Design review of a nanobody against a Leptospira DUF86 domain-containing protein

Target, a DUF86 domain-containing protein from Leptospira: MPRDIIVLIEDILKAIDEIFEFVNDITDLNQYRNDVLRKRAVERNLEIIGEVVKKIPDSIKFKNPDVEWRQIAGLRDFIAHGYFEIDDEIIWNTVQVHLKPFRERIKLIQNQV

Starting nanobody, numbered sequentially along the chain: EVQLVESGGGLVQPGRSLTLSCAASGFTFIPPGMGWYRQAPGKQRELVAAIVNRRTKYADSVKGRFTISRDNAKNSIYLQMNSLRPEDTALYYCARSVDPVSLDSFDYWGQGTQVTVSS

Modelled complex:
């Protein structure tokens, strides 16, 4: 199903790029922590990424074992069960440190399909 | 692959302190549940402390003496061990879960760092 995987990859990339837009003018953790609207938007897009990753075929995941597929898929559970206990520092760090390397890996996978 | 690198072990006198560090490597999207286990010779491996999200868990034998902490920017956890006793002598392992909400289930293990508390 090459077209299905293409759509899944595009959905992941779109969700990531929207997160970057949501936080574009936020400069530090305290600003992020106090911006409830932006936080909810970021959290929602991270949930989408987790859901889409669950649908990525195992064959792609096995070819890319350096990606933490299970933990990324677990984003939905982390956010949904985290409720008021979500550590905003964790989310902020994911966006600032890990999201861009993940995006670049997804783009490499895109070139393989 | 995920790698866990422990450091900070050594020989110390009773009553003194040590800080253990564990650096995680690899591609990590959300900081996982992480923790410290220890194993003395001839004993089963036991949980010392664990951290996930804002939650922590400690073994009863170390409560009030040991503190787990995390630096998300460095993908690292730490174990501050105060008031060390000879019974704390063990090989200390860093552990990591793939489950983003569990304090009890760990999938990856480091090689361990030796802590010896002796006069």
């Amino acid at each position: 199903m090459p077209r299905d995987i293409i759509v899944l990859i595009e959905d992941i990339l779109k969700a990531i790029d929207e997160i970057f837009e949501f936080v574009n003018d936020i400069t530090d953790l305290n600003q992020y922590r106090n911006d409830v609207l932006r936080k909810r938007a970021v959290e929602r897009n991270l949930e989408i990424i987790g859901e889409v990753v669950k649908k990525i075929p195992d064959s792609i995941k096995f070819k890319n074992p350096d990606v933490e597929w299970r933990q990324i898929a677990g984003l939905r559970d982390f956010i949904a069960h985290g409720y008021f206990e979500i550590d905003d520092e964790i989310i902020w760090n994911t966006v600032q440190v890990h999201l861009k390397p993940f995006r670049e890996r997804i783009k490499l996978i895109q070139n393989q399909v | 692959e995920v790698q866990l690198v422990e450091s900070g072990g050594g020989l110390v006198q009773p009553g003194r302190s040590l800080t253990l560090s564990c650096a995680a490597s690899g591609f990590t999207f959300i900081p996982p549940g992480m923790g410290w286990y220890r194993q003395a010779p001839g004993k089963q491996r036991e949980l010392v402390a664990a951290i996930v999200n804002r939650r922590t868990k400690y073994a009863d034998s170390v409560k009030g003496r040991f503190t787990i902490s995390r630096d998300n920017a460095k993908n690292s956890i730490y174990l501050q061990m105060n008031s060390l006793r000879p019974e704390d002598t063990a090989l200390y392992y860093c552990a990591r879960s793939v489950d983003p909400v569990s304090l009890d289930s760990f999938d990856y293990w480091g090689q361990g760092t030796q802590v010896t508390v002796s006069s």

All structures and binding effects here were computed, and none was measured.

Step 1. F29V trimmed an aromatic side chain in CDR1 of the starting design, which had no reliable placement on the target. The mutation was expected to leave binding about as it was, and was not kept. V29 did settle against target I72, L75, L99 and F102, with a backbone hydrogen bond to T94, so its contacts did not explain the lack of gain.

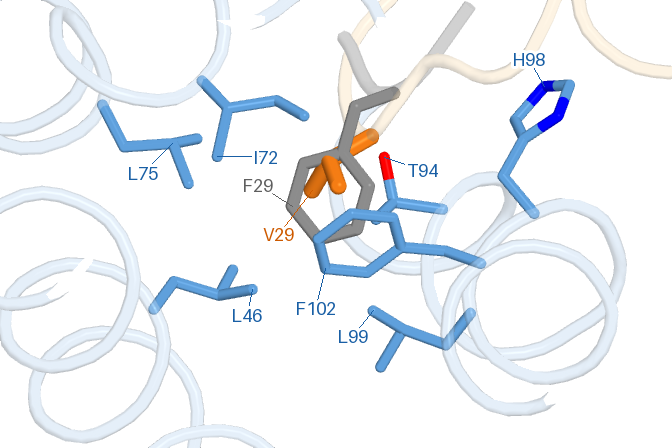
F29V near target I72, L75, T94 and F102, with the old side chain gray, the new one orange and target residues blue. In every panel, a dashed line is a polar contact in that particular model; a bond that most other predictions lack is treated as absent in the text.

Step 2. F27H+I30T+R54S+R55Y made CDR1 more polar and removed two positive charges from CDR2, where no contacts had been established. Against the starting design, the variant showed a predicted loss in affinity. It too could not be placed reliably, leaving the cause unclear.

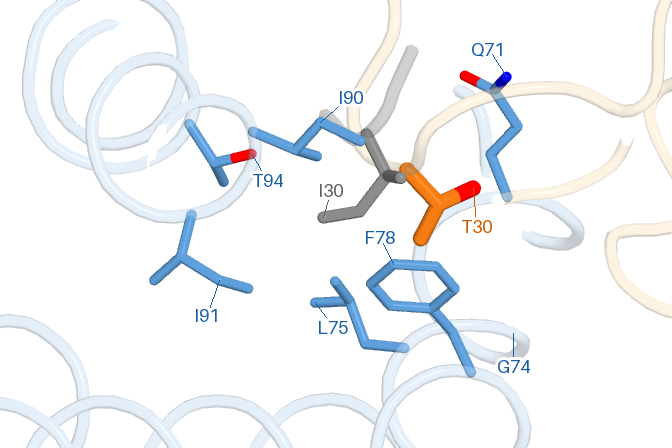
I30T beside target L75, F78, I90 and T94.

Step 3. F27Y+R54L added a hydroxyl in CDR1 and replaced a CDR2 arginine with leucine, again at positions without established contacts. The pair was predicted to tighten binding and became the best design so far. Y27 lay against target H98, and L54 against the target's E85, I86 and D87 loop. A nonpolar neighbor for I86 may have helped, but neither mutation was tested alone.

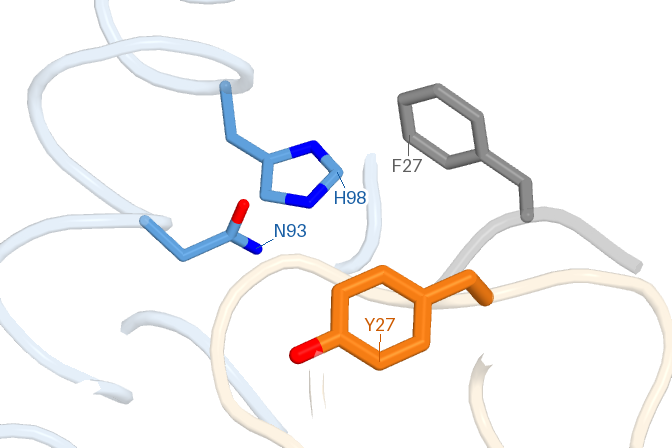
F27Y beside target N93 and H98.

Step 4. Y27R+T28K+F29W+L54W changed both loops. Y27 had touched target H98, T28 had grazed Q71 and H98, and L54 had met the loop around I86. F29 had nestled among target I72, L75, T94, H98, L99 and F102. The computed effect on binding was strongly unfavorable, and no dependable complex emerged. Tryptophan may have crowded the hydrophobic pocket, though any of the mutations could have contributed.

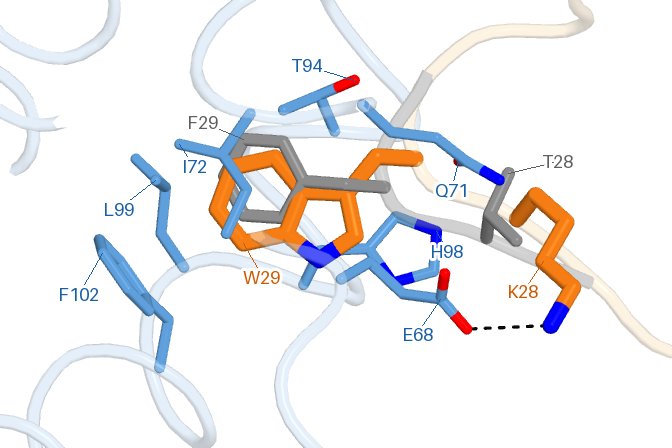
F29W and T28K beside target E68, I72, H98 and F102.

Step 5. N53Y+P100L enlarged residues in CDR2 and CDR3. N53 had touched target F78 and I86 and hydrogen-bonded to the D87 backbone, while P100 had rested on target G74 and F78. The modelled consequence for complex formation was a loss. The binder's position became uncertain, perhaps for want of the asparagine's hydrogen bond or the proline's rigidity.

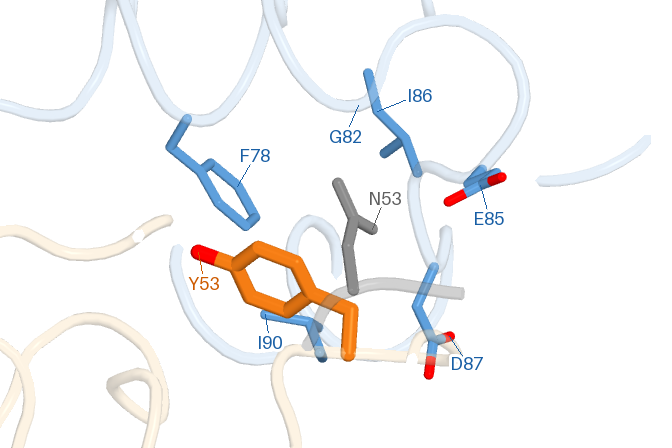
N53Y beside target F78, I86 and D87.

Step 6. L54H replaced the leucine lying along target E85, I86 and D87. It was expected to weaken binding, and left no well-defined complex. Despite its acidic residues, this stretch of the target apparently suited an aliphatic side chain better than a polar ring.

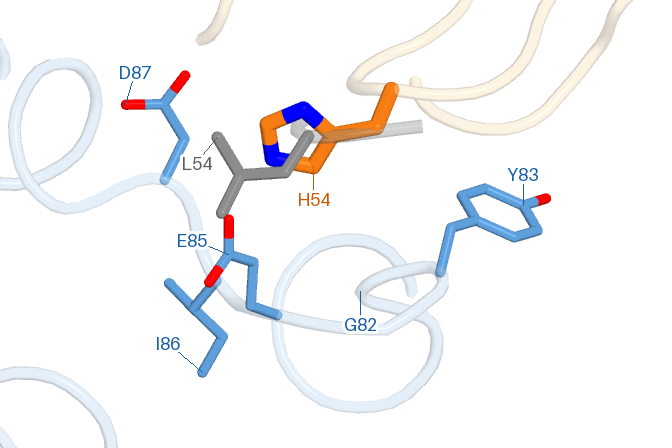
L54H beside target E85, I86 and D87.

Step 7. N53L exchanged the asparagine bonded to the target's D87 backbone for a nonpolar residue of similar size. The variant showed a large predicted loss in affinity and could not be placed with confidence. Leucine's side chain cannot form hydrogen bonds, which suggested that the amide mattered more here than filling space.

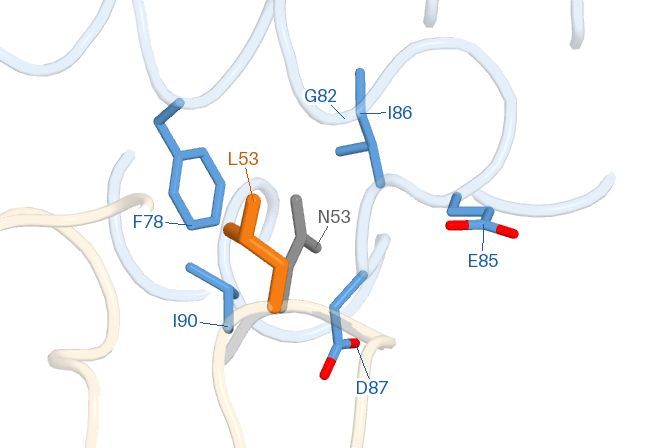
N53L beside target F78, E85, I86 and D87.

Step 8. Y27R+F29L+P31L+N53D altered residues that had met target H98, the pocket around L75, I90 and the D87 backbone, respectively. In the prediction, the binder held the target much less tightly. Its contacts could not be resolved. Aspartate lacks asparagine's side-chain hydrogen-bond donor, one plausible cause among several.

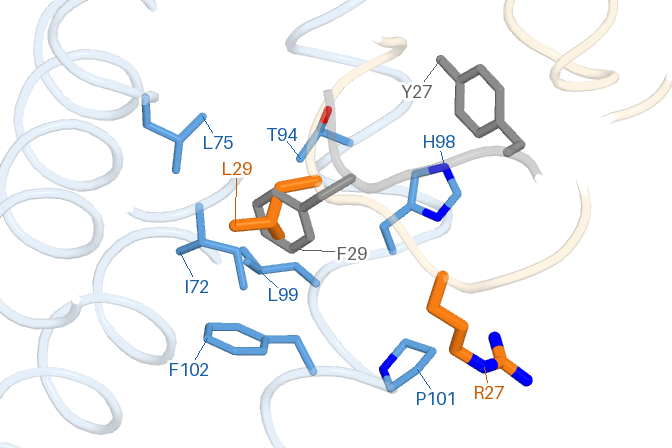
F29L and Y27R beside target I72, L75, H98 and F102.

Step 9. I30V+P31R+N53S+R96S shortened I30, which had lain against target L75, F78, I90 and T94. P31 had touched target I90, N53 had bonded to D87, and R96 had brushed Q71. The computed effect on binding was strongly unfavorable, with no reliable placement. Serine may have been too short to reach the target backbone, but its effect was not isolated.

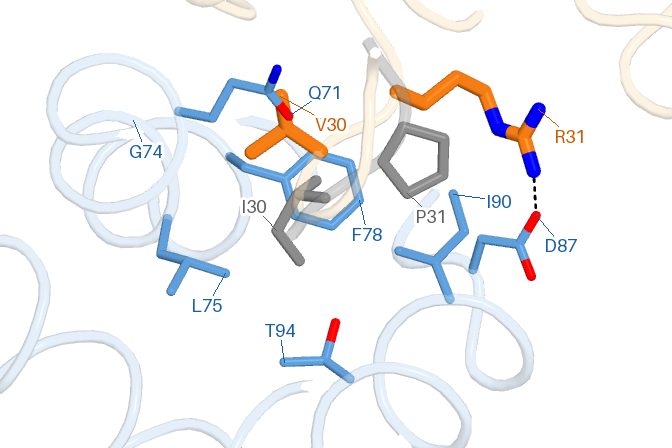
I30V and P31R beside target L75, F78, I90 and T94.

Step 10. Y27L+N53V put aliphatic side chains in place of the ring on target H98 and the amide bonded to target D87. Modelled complex formation suffered, and the binding geometry was uncertain. This fitted a need for asparagine at binder position 53, although losing the tyrosine may also have mattered.

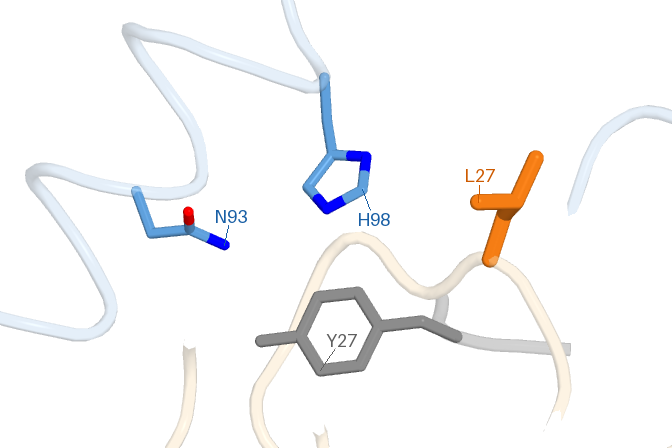
Y27L beside target N93 and H98.

Step 11. F29V, now combined with Y27 and L54, shrank the residue sitting among target I72, L75, T94, H98, L99 and F102. It was expected to improve binding and joined the best design so far. V29 kept target I72, L75 and F102 and the backbone bond to T94. Binder Y27 gained hydrogen bonds to target H98, and T28 a backbone bond to target E68, while binder N72 lost its bonds to target D87 and E89, and P100 left target F78. The smaller residue probably let CDR1 seat better, a benefit that seemed to depend on the earlier mutations.

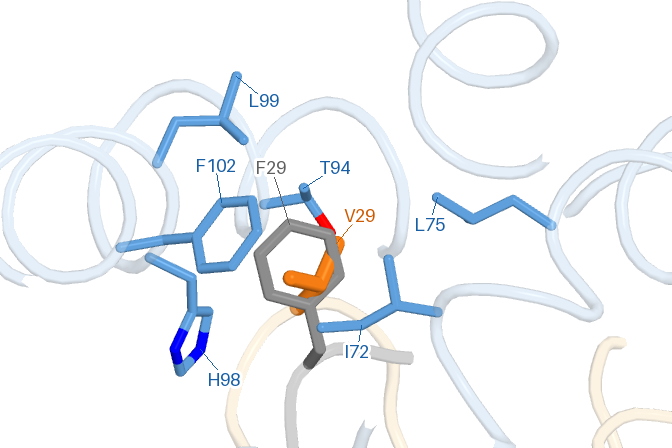
F29V beside target I72, L75, T94 and F102.

Step 12. T28H replaced a threonine that had hydrogen-bonded to the side chain and backbone of target E68 and touched I72 and F102. The variant showed a predicted loss in affinity. The binder shifted, H28 lay against target E68 and H98, and Y27 moved from target H98 to D66. The larger ring probably could not reproduce threonine's close polar fit.

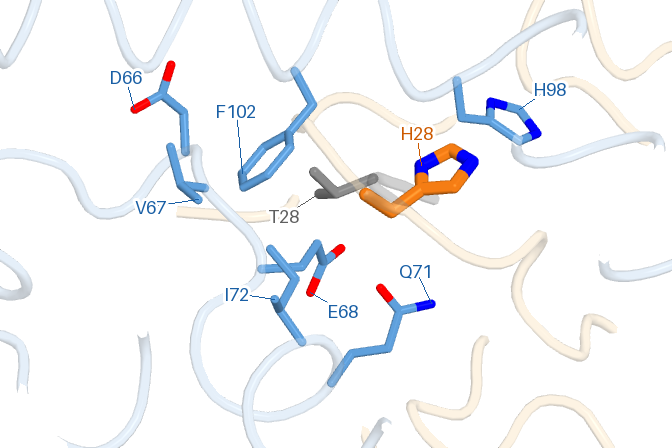
T28H beside target D66, E68, I72 and H98.

Step 13. D99S+V101I changed CDR3, where D99 had formed a salt bridge with target R70 and V101 had touched target D77 and H81. The pair was predicted to loosen binding. S99 only grazed target Q71, I101 kept the valine's partners, and P100 regained target F78. The lost salt bridge was the likeliest cost in this arrangement.

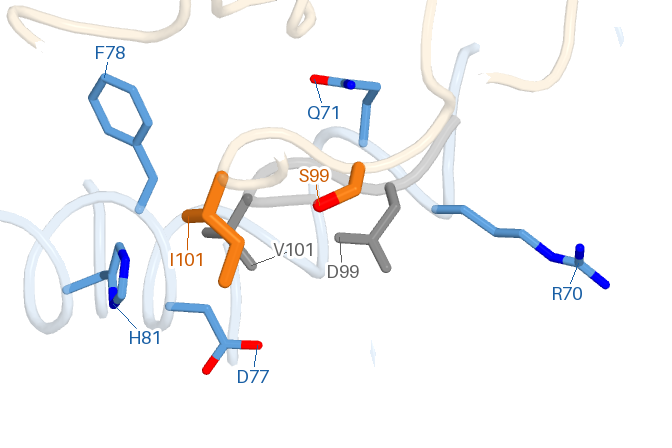
V101I and D99S beside target R70, Q71, D77 and H81.

Step 14. D99S+S105N removed the same bridge to target R70 and changed a serine with no stable contact. The computed effect on binding was unfavorable. Neither new residue engaged the target steadily, and T28 lost its backbone bond to target E68. New packing by I30 on target I90, and by P100 and V101 on target F78, apparently did not compensate.

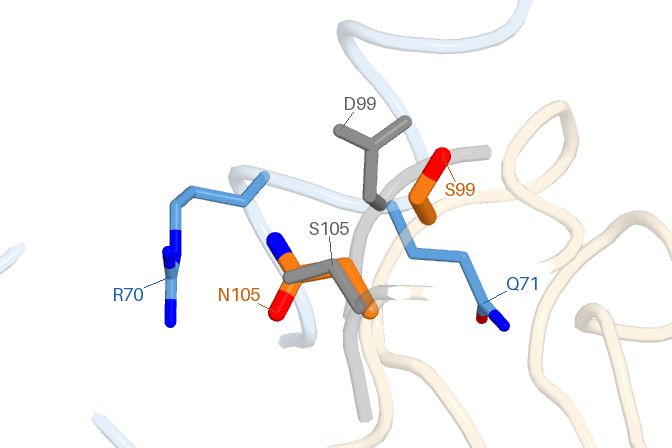
D99S and S105N with target R70 and Q71.

Step 15. D99W put a bulky aromatic residue in place of the aspartate paired with target R70. The modelled consequence was a large loss in binding, with no trustworthy complex. Because the serine variants had fared less badly, crowding may have added to the cost of losing the charge.

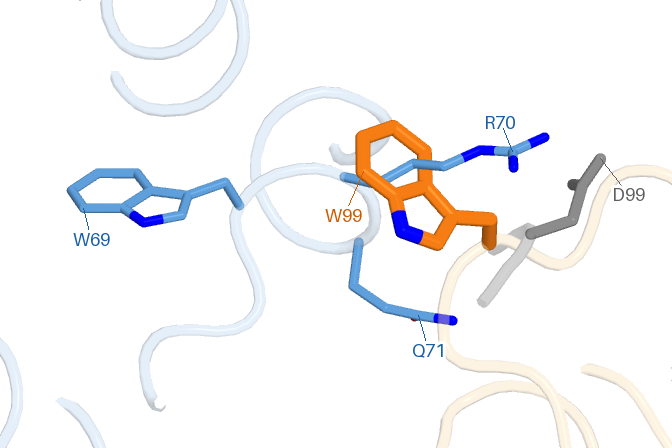
D99W beside target W69, R70 and Q71.

Step 16. Y27S+T28L+P31M+L54E changed the residues bonded to target H98 and E68, the proline on target I90, and the leucine on target E85 and D87. The set was expected to weaken binding greatly, and no clear interface remained. Glutamate may have been repelled by the acidic loop, and L28 lacked threonine's hydroxyl, but the causes could not be separated.

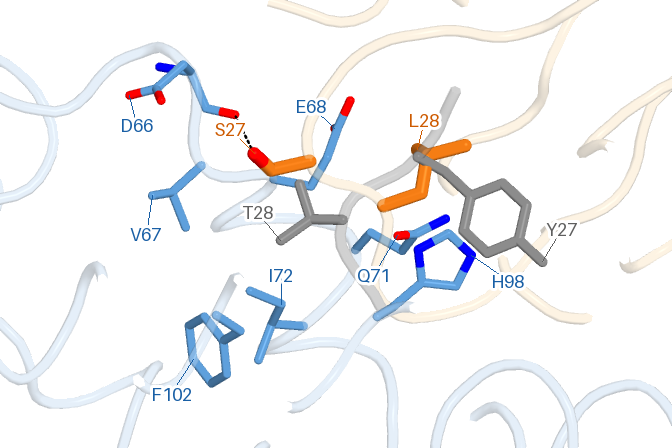
T28L and Y27S beside target E68, I72 and H98.

Step 17. P31L+L54I replaced the proline touching target I90 and moved the branch point of the side chain on target E85 and D87. The variant showed a predicted loss in affinity. I54 kept those partners, but L31 made no lasting contact, and the binder shifted, taking Y27 from target H98 to D66. Losing the proline's packing may have been responsible.

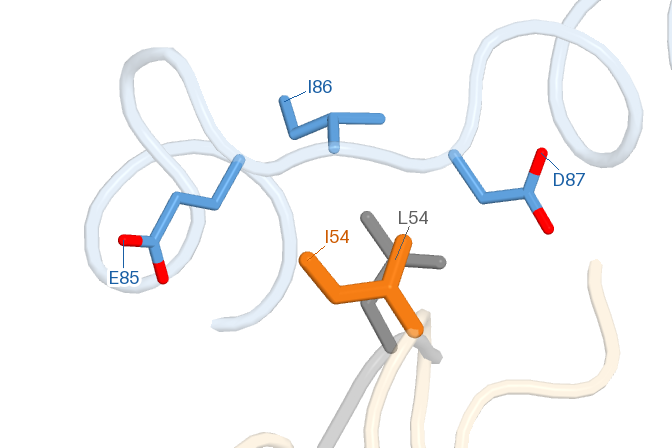
L54I beside target E85, I86 and D87.

Step 18. P32G+V52A+D99S+S105N combined the step 14 pair, including removal of the bridge to target R70, with smaller residues where P32 had brushed target Q71 and V52 had brushed target F78. It was predicted to bind much more tightly and became the best design so far. G32, A52 and N105 made no steady contact, but the binder shifted: S99 met target F78, V2 met target E68, and Y27 traded target H98 for packing and backbone pairing with D66. Since only P32G+V52A distinguished it from step 14, one or both probably gave the loops room to rearrange.

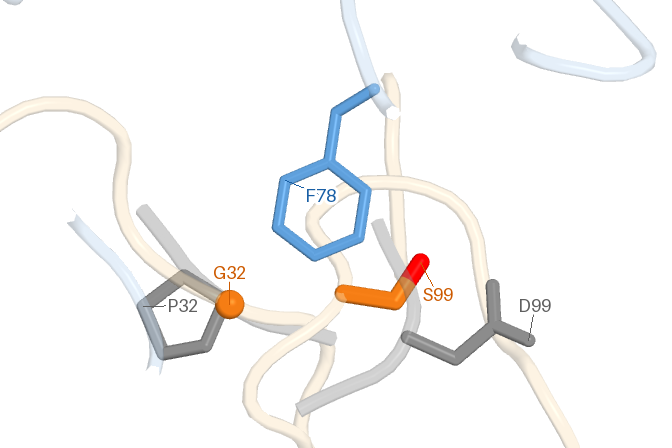
D99S and P32G with target F78.

The best design overall carried F27Y+F29V+P32G+V52A+R54L+D99S+S105N, had a confidently modelled interface, and was predicted to bind far better than the start.

Final sequence: EVQLVESGGGLVQPGRSLTLSCAASGYTVIPGGMGWYRQAPGKQRELVAAIANLRTKYADSVKGRFTISRDNAKNSIYLQMNSLRPEDTALYYCARSVSPVSLDNFDYWGQGTQVTVSS

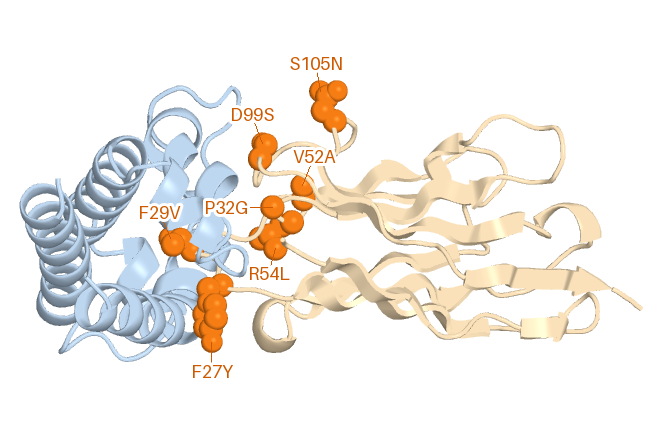
The whole final complex, with the target pale blue, the binder pale orange and side chains that differ from the start as orange spheres.

The predictions favored a CDR1 with a compact hydrophobic center and hydrogen bonds around it. V29 sat among target I72, L75, L99 and F102, and I30 covered target L75, I79, I86 and T94. Aromatic Y27 lay against target V67, P101, F102 and R105 while pairing its backbone with those of D66 and E68. Small, polar T28 bonded to target E68 and Q71.

In CDR2, they favored an amide at position 53, bonded to the backbone of target E85 and D87, and leucine at 54, finally against target D87, E89 and I90. In CDR3, S99 and P100 covered target F78, while binder R96 and D107 formed salt bridges with target E68 and R70, respectively.

The predictions argued against replacing N53, against histidine at binder positions 28 or 54, and against tryptophan at 99. Variants replacing P31 also fared poorly, though that change was never isolated. Giving up the charge at position 99 was favored only alongside small residues at 32 and 52, in a complex where target R70 had another acidic partner.